A minibinder against an OmpA-like domain protein

The target was an OmpA-like domain-containing protein from Hyphomicrobiales. Its site comprised a helix rich in basic residues and a neighbouring strand.

Target sequence: MTSLHMTLLSTIKARPVARSPLSALGAMLGAAIWLTLGASGLAAAEAPLSPPKPALVRVLFEPETAVMGQTSREDLSAFAEDFRRRSGRLELRAYAGPPHDTSSNARRLALKRALSVRRVLVSNGVTAERIYVRALGGTSDSGPTDRVDVRLFGG

Starting minibinder, 67 residues: MTAEELYNSLNPEQQALFRKFLKAQGGNVSQFDEFFGGNASSSFSDPESFKEFAIDMMKEYAEYLDQ

Predicted complex (target, then binder):
């Protein structure tokens, strides 16, 4: 009935890893080590993030906005003027929110960021039909969380 | 929920919106999932919540295209 409960995440913990724990001897030592090094356990809560794949242009944004940094806007404009004379299609991979955030708010901000990039590309002569948009939400790599990567589509 | 299942659940006005969205993304239904980076519906508590979200995203994109 209330629409607010819809935002809750469904699955958080992939279940499959419930196997061969440490040795039986390790039960006591593991606990003691865990207590003395307590912080060690928290690193396992998050999988290591992969480096980001290369992009033709990486456009950075101010946190929580779709406002491009000036350097990124200039780089994007220069790229567009060059790319309009080349063949191929572009994929705009847009991110927002903390890593792995799949929420609707993160994806909406990501969309706004992608569209601001698309506007610059089109304004500088890249045909609109050559541009594909991805509103991804939070990053799954170790790259900046407030960004749009411009890549070749179909790669 | 697949893109086809979503499309078939839409009213005619929403279906027209979906088609406009796909045309902007190259006209291939596979681009619906690619737009969200894969299995987006799994991050929603129920299919209706995902449907409302997806319609809103396509509306925002379509409104941008009309500018």
């Amino acid at each position: 009935m209330t629409s607010l409960h819809m935002t809750l995440l469904s699955t958080i913990k992939a279940r499959p890893v419930a196997r061969s724990p440490l040795s039986a001897l390790g039960a006591m030592l593991g606990a003691a080590i865990w207590l003395t090094l307590g912080a060690s356990g928290l690193a396992a809560a998050e999988a290591p993030l992969s480096p980001p794949k290369p992009a033709l242009v990486r456009v950075l944004f101010e946190p929580e906005t779709a406002v491009m940094g000036q350097t990124s806007r200039e780089d994007l404009s220069a790229f567009a003027e060059d790319f309009r004379r080349r063949s191929g299609r572009l994929e705009l991979r847009a991110y927002a929110g903390p890593p792995h955030d799949t929420s609707s708010n993160a994806r909406r901000l990501a969309l706004k960021r992608a569209l601001s990039v698309r506007r610059v590309l089109v304004s500088n002569g890249v045909t609109a039909e050559r541009i594909y948009v991805r509103a991804l939400g939070g990053t799954s790599d170790s790259g900046p969380t407030d960004r749009v990567d411009v890549r070749l589509f179909g790669g | 929920m697949t893109a086809e299942e979503l499309y078939n659940s839409l009213n005619p006005e929403q279906q027209a919106l979906f088609r406009k969205f796909l045309k902007a993304q190259g006209g291939n239904v596979s681009q619906f999932d690619e737009f969200f980076g894969g299995n987006a519906s799994s991050s929603f508590s129920d299919p209706e919540s995902f449907k409302e979200f997806a319609i809103d995203m396509m509306k925002e994109y379509a409104e941008y295209l009309d500018q």

Along the target helix, R107, R108, K112, R118 and R119 surrounded the hydrophobic L111 and L115, while the strand ran from I131 to A135. The binder's fourth helix lay against the target helix, and its second and third helices met the strand. Every structure and outcome described here was computed, and none was measured. Each candidate was made from the best design so far and compared with it.

1. The replacement F44M ranked lower. In a binder loop, F44 had only grazed the target's S104, and methionine made no lasting contact. So faint a contact explained little, although the rigid ring may have helped to organize the loop.

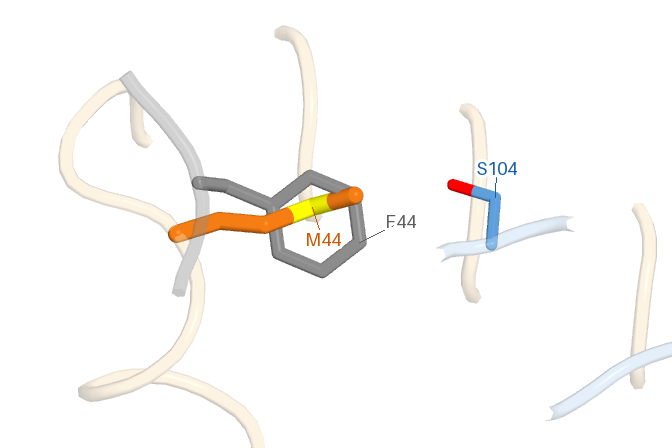
Binder replacement F44M near target S104, with the old side chain gray, the new one orange and target residues blue. These views use one predicted model apiece and draw its polar contacts as dashes; the description keeps to bonds found in a majority of the models.

2. With D56E, M57F and E60Y together in the fourth helix, the modelled interaction became much weaker. D56 and E60 had formed salt bridges with the target's R108 and K112, while M57 lay against R107, R108 and L111. The candidate could not be placed reliably. Lost charge and added bulk were both plausible causes, but the replacements could not be judged separately.

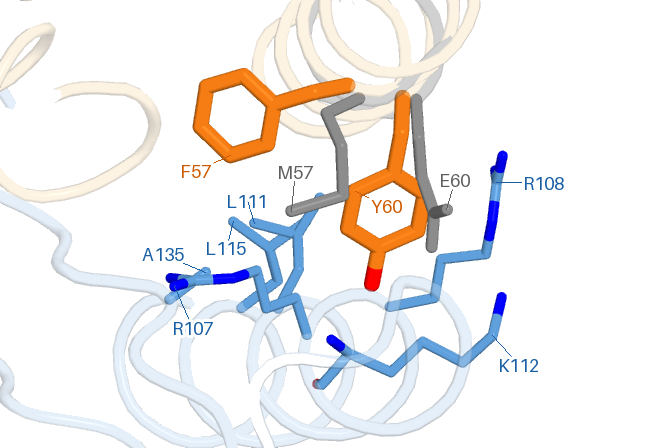
M57F and E60Y overlaid on the earlier pose, near target R107, R108, L111 and K112.

3. The combination of Q25H, G26S and Y64E underperformed in silico. Q25, in the second helix, had hydrogen-bonded to the backbone of target V133. Histidine rested against Y132 instead, to which S26 also made a hydrogen bond. In the fourth helix, E64 kept the tyrosine's contact with L115 and formed a salt bridge with R119, but no longer reached R118. Binder Q67 also lost its bond to R119. The new polar contacts apparently did not repay the losses.

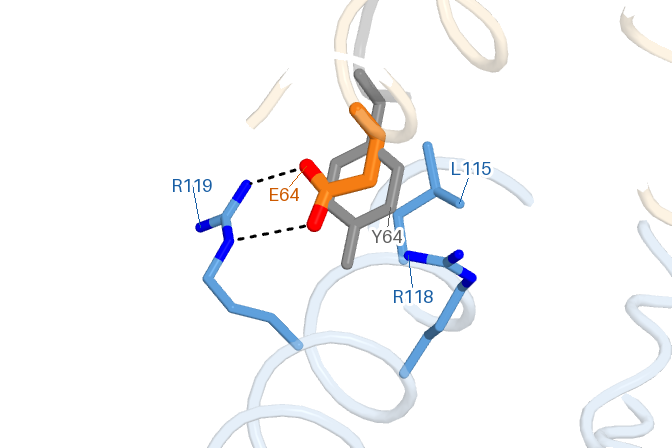
Y64E beside target L115, R118 and R119.

4. A40E with F44L was predicted to be highly damaging. These loop positions had only brushed the target's R107 and S104, yet the candidate had no dependable binding mode. The old contacts did not account for this, though an altered loop shape might have.

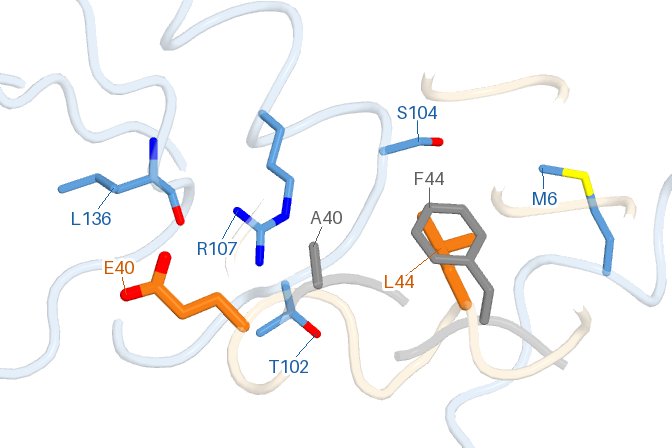
A40E and F44L overlaid on the earlier pose, near target T102, S104 and R107.

5. M57H alone brought a large predicted loss. Methionine had nestled against the target's R107, R108 and L111, and with histidine the binder's placement became uncertain. Arginine offers a hydrocarbon stem as well as a charged tip, so this patch probably suited a flexible, nonpolar chain better than a rigid, polar ring.

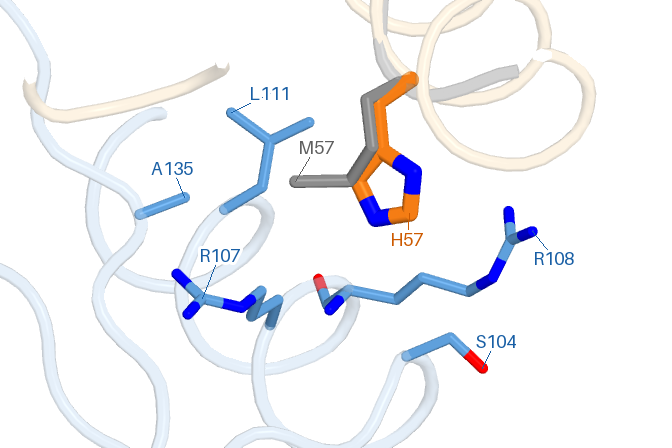
M57H overlaid on the earlier pose, among target R107, R108 and L111.

6. The candidate bearing S49G, Y61N and Y64R ranked far lower, and its position on the target was unresolved. S49 had made no regular contact, but Y61 had spanned L115 and V133, linking the target's helix and strand. Asparagine offered little nonpolar surface for that role, arginine at 64 risked repulsion from R118 and R119, and glycine may have loosened the fourth helix.

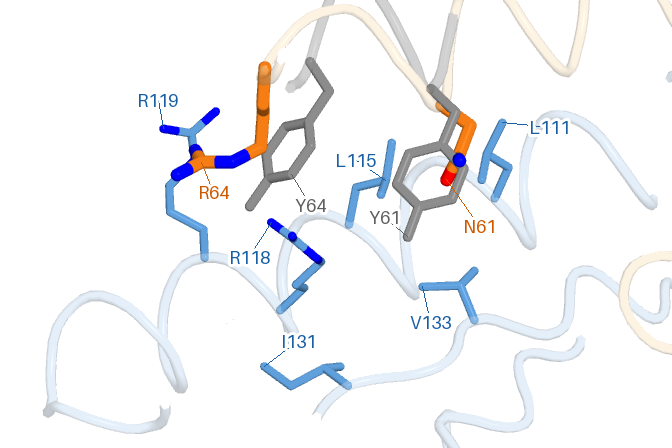
Y61N and Y64R overlaid on the earlier pose, near target L115, R118, R119 and V133.

7. F36N and F44N together underperformed by a wide margin. F36, in the third helix, had bonded to target R107 through its backbone, which asparagine could in principle also do. Nevertheless, no credible complex emerged. Exchanging both aromatic rings for small polar groups may have disturbed the binder's own packing.

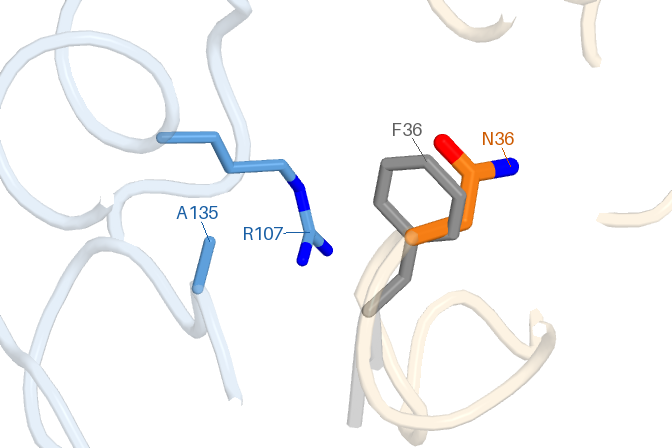
F36N overlaid on the earlier pose, near target R107 and A135.

8. Pairing Q25V with D56W made the modelled interaction much weaker. Valine could not reproduce the glutamine's bond to the V133 backbone and merely skimmed Y132. Tryptophan spread across R108, L111 and K112 but gave up the salt bridge to R108. Binder M57 also drew away from R107 and R108, and Q31 from Y132. Broader coverage by one residue seemed a poor exchange for these specific contacts.

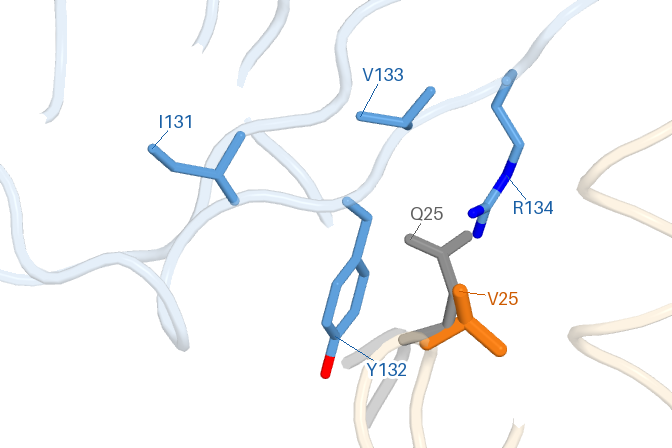
Q25V beside target I131, Y132, V133 and R134.

9. F53Y, on its own, ranked far lower. This fourth-helix phenylalanine had rested against the target's S104, R107 and R108, whereas tyrosine no longer met R108. The added hydroxyl may have displaced the ring or been costly to bury, suggesting a closely fitted position.

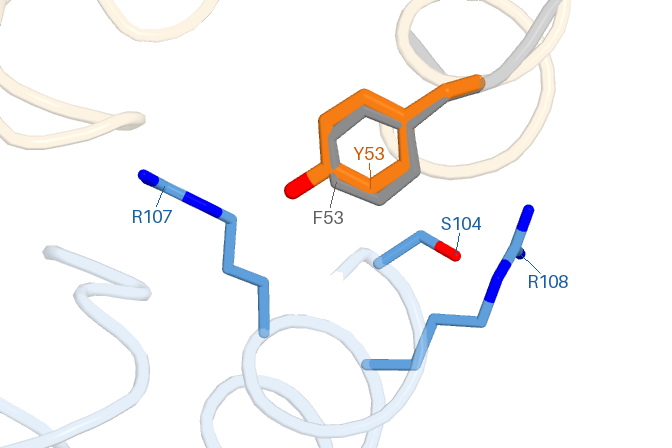
F53Y against target S104, R107 and R108.

10. F36L with P47D outperformed the starting design in silico, and both replacements were carried forward. L36 lay lightly against the target's R107, A135 and L136, without a clear backbone bond to R107 in this model. Position 47, at the start of the fourth helix, made no sustained contact as either residue. The contacts did not explain the gain. Aspartate often stabilizes the beginning of a helix and might have complemented the basic site from a distance, but neither replacement was tested alone.

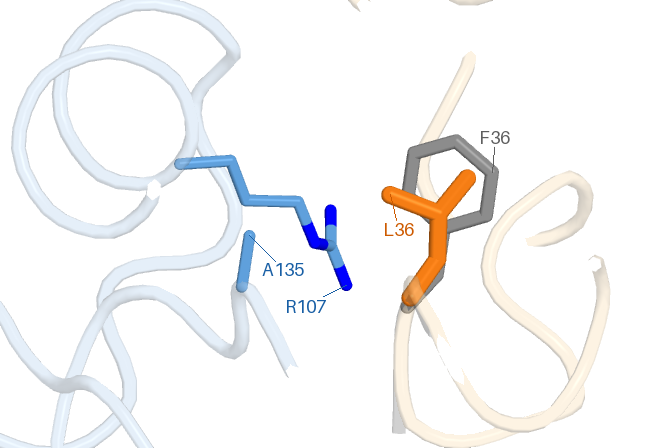
F36L near target R107 and A135.

11. A24M, Q25R and F53M together produced a large predicted loss. M24 gave up the alanine's faint touch on target I131, while R25 kept the bond to the V133 backbone but not the packing against that residue. M53, like the earlier tyrosine, missed R108. Binder Q31 and E34 also lost their contacts with R134. Preserving the bond at position 25 was evidently not enough with these other changes present.

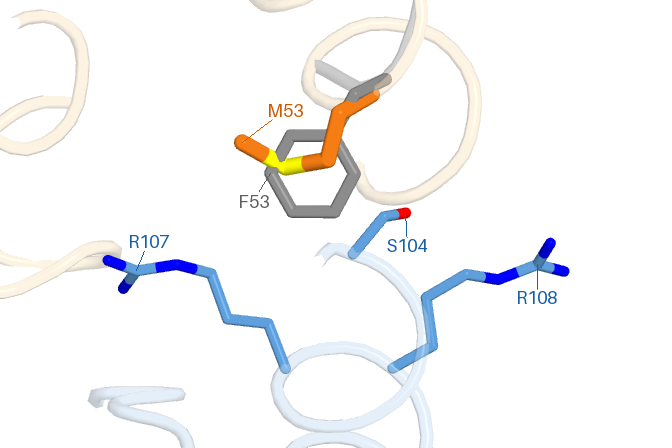
F53M against target S104, R107 and R108.

12. Q25V, now made alone, was predicted to be severely damaging. Valine made no persistent contact, so both the packing and the backbone hydrogen bond at target V133 disappeared, along with the bond from binder Q31 to R134. An exposed strand edge offers unpaired backbone groups, which glutamine's amide can satisfy and a short hydrocarbon cannot. This probably contributed to the loss in candidate 8 as well.

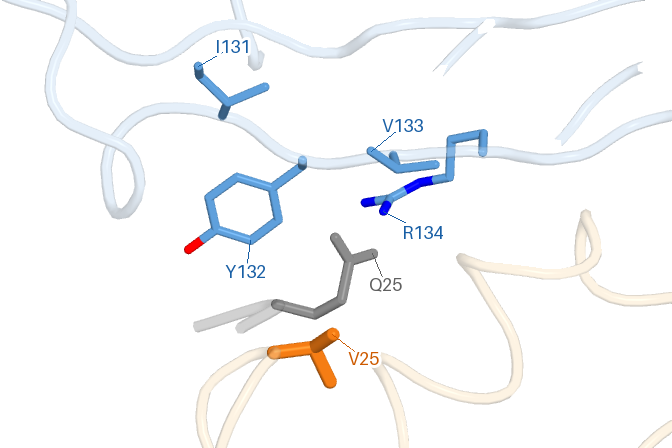
Q25V alongside the target strand from I131 to R134.

13. Under F35M, E60V and Y64W, the modelled interaction weakened greatly and the binder shifted. F35, in the third helix, had contacted L111, V133 and A135 and paired its backbone with that of A135. Methionine kept none of this. V60 touched R108, L111 and K112 but could form no salt bridge, and W64 lacked the tyrosine's hydrogen bonds to R118 and R119. Binder Q25 and Q31 also lost their bonds to the strand, suggesting that this side of the interface had come loose.

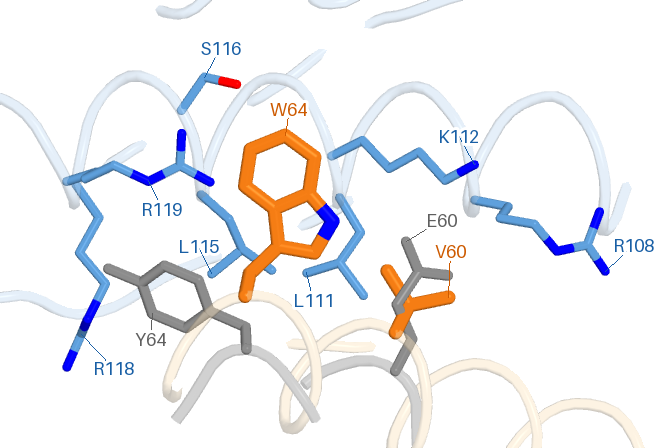
E60V and Y64W along the target helix, including L111, K112, L115 and R119.

14. The set Q31E, F35V and L65E ranked far lower, with no trustworthy arrangement of the complex. Q31 had engaged the target's Y132 and R134, and L65 had only glanced against R118. Although the new acids lay near arginines, valine was probably too small to fill the place of F35 between helix and strand. The individual effects remained unknown.

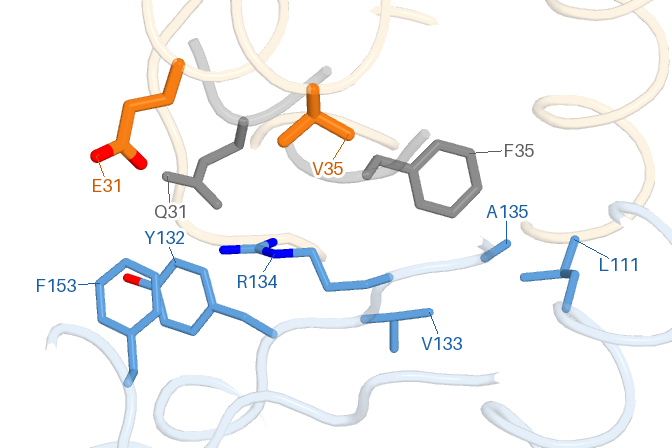
Q31E and F35V overlaid on the earlier pose, near target L111, Y132, V133, R134 and A135.

15. E34Y, E60Y and Y61K were predicted to be very damaging in combination. E34 had leaned on the target's R134, E60 had paired with K112, and Y61 had covered L115 and V133. The prediction did not settle on a binding mode. Removing acids and putting lysine at a hydrophobic contact plausibly worked against both the charge and the packing of this site.

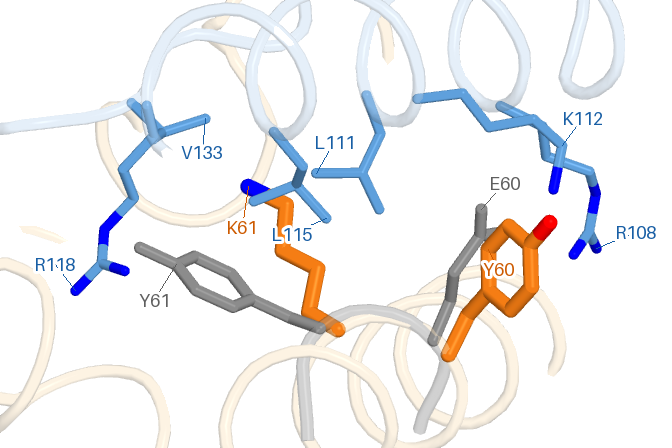
E60Y and Y61K overlaid on the earlier pose, near target L111, K112, L115 and V133.

16. E34D, Y61L and Y64Q also underperformed heavily, leaving the binder's location in doubt. Aspartate preserved the charge near target R134, and leucine kept position 61 hydrophobic, but leucine may have been too short to span L115 and V133. Glutamine removed the ring that had lain against L115, R118 and R119. No single cause could be assigned.

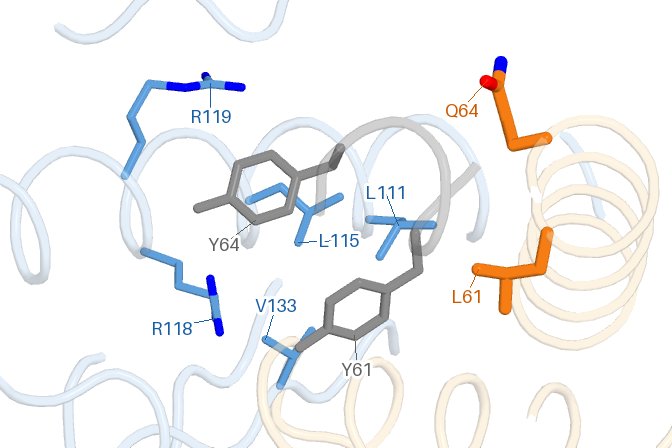
Y61L and Y64Q overlaid on the earlier pose, near target L115, R118, R119 and V133.

17. Y64D alone was predicted to be advantageous and joined the best design so far. Aspartate stayed in contact with the target's L115 and R119 and replaced the tyrosine's hydrogen bonds with salt bridges to R118 and R119. These seemed to outweigh the loss of Q25 packing against V133, F35 packing against A135 and the Q67 bond to R119. Glutamate in candidate 3 had bridged only to R119, but its accompanying replacements prevented a direct comparison of the acids.

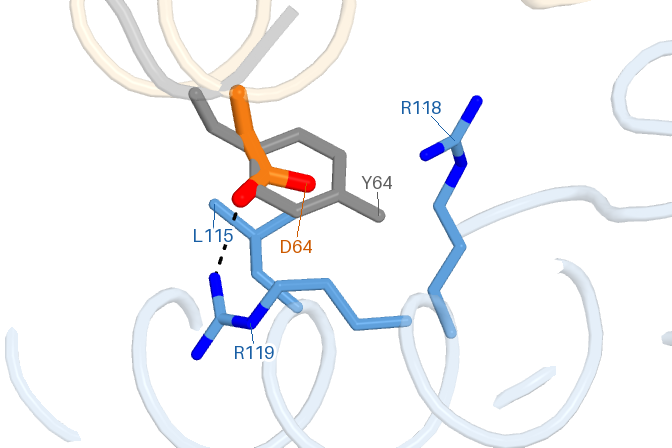
Y64D beside target L115, R118 and R119.

18. A24S with L36A gave a large predicted loss. Serine relinquished a marginal contact with target I131. The backbone bond from position 36 to R107, present again in the best design so far, survived with alanine. These small interface changes did not explain the outcome, although shortening the leucine may have left a gap in the binder's packing.

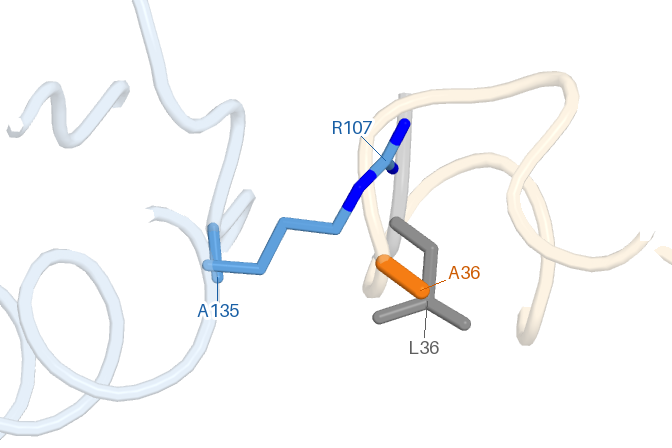
L36A near target R107 and A135.

19. The candidate combining F21V, S30E and E34A ranked higher, and all three replacements were kept. Positions 21 and 30 made no stable target contact before or after, and A34 still lay against R134. Elsewhere, binder Q25 gained contact with Y132, Q31 reached F153, and S43 formed a hydrogen bond with R107. Q31 lost its bond to R134, and F35 its contact with V133. The gain may have come from a subtle reseating of the binder, for which no single replacement could be credited.

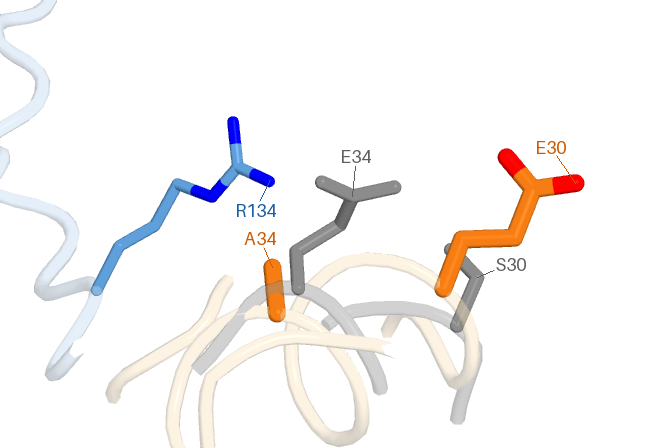
S30E and E34A with target R134, the earlier binder overlaid on the candidate's pose.

Candidate 19 was the best design overall. It carried F21V, S30E, E34A, F36L, P47D and Y64D, ranked far higher than the starting design, and had a confidently predicted interface.

Final sequence: MTAEELYNSLNPEQQALFRKVLKAQGGNVEQFDAFLGGNASSSFSDDESFKEFAIDMMKEYAEDLDQ

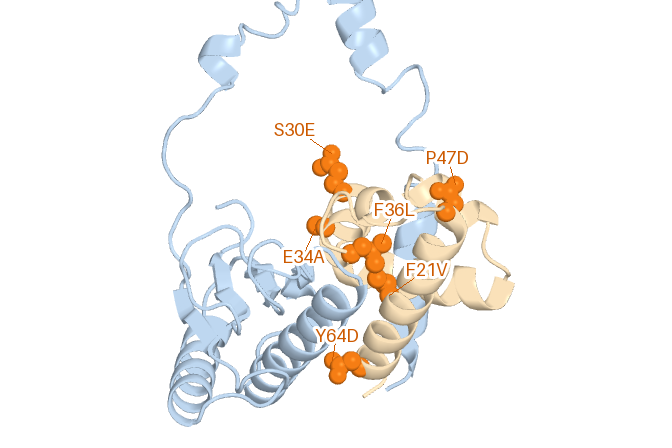
The final complex, with the target pale blue, the binder pale orange and side chains that differ from the start as orange spheres.

The predictions favored a binder with a nonpolar centre and acids placed along the target's basic helix. Binder F53 and M57 fitted against R107 and R108, while F35 met L111 and Y61 joined L115 to V133. Binder D56, E60 and D64 paired with R108, K112 and the R118–R119 pair, respectively. At the target strand, the models favored a long hydrogen-bonding side chain such as Q25 for the V133 backbone, together with backbone pairing between F35 and A135. An acid at binder position 34 and the Q31 bond to R134 appeared dispensable.

Single replacements gave the firmest guidance: the predictions favored aspartate over tyrosine at 64, and disfavored valine at 25, methionine at 44, tyrosine at 53 and histidine at 57. Combined replacements argued more tentatively against giving up the rings at 35 and 61, making 36 small or polar, removing the acids at 56 and 60, or adding positive charge opposite the basic helix.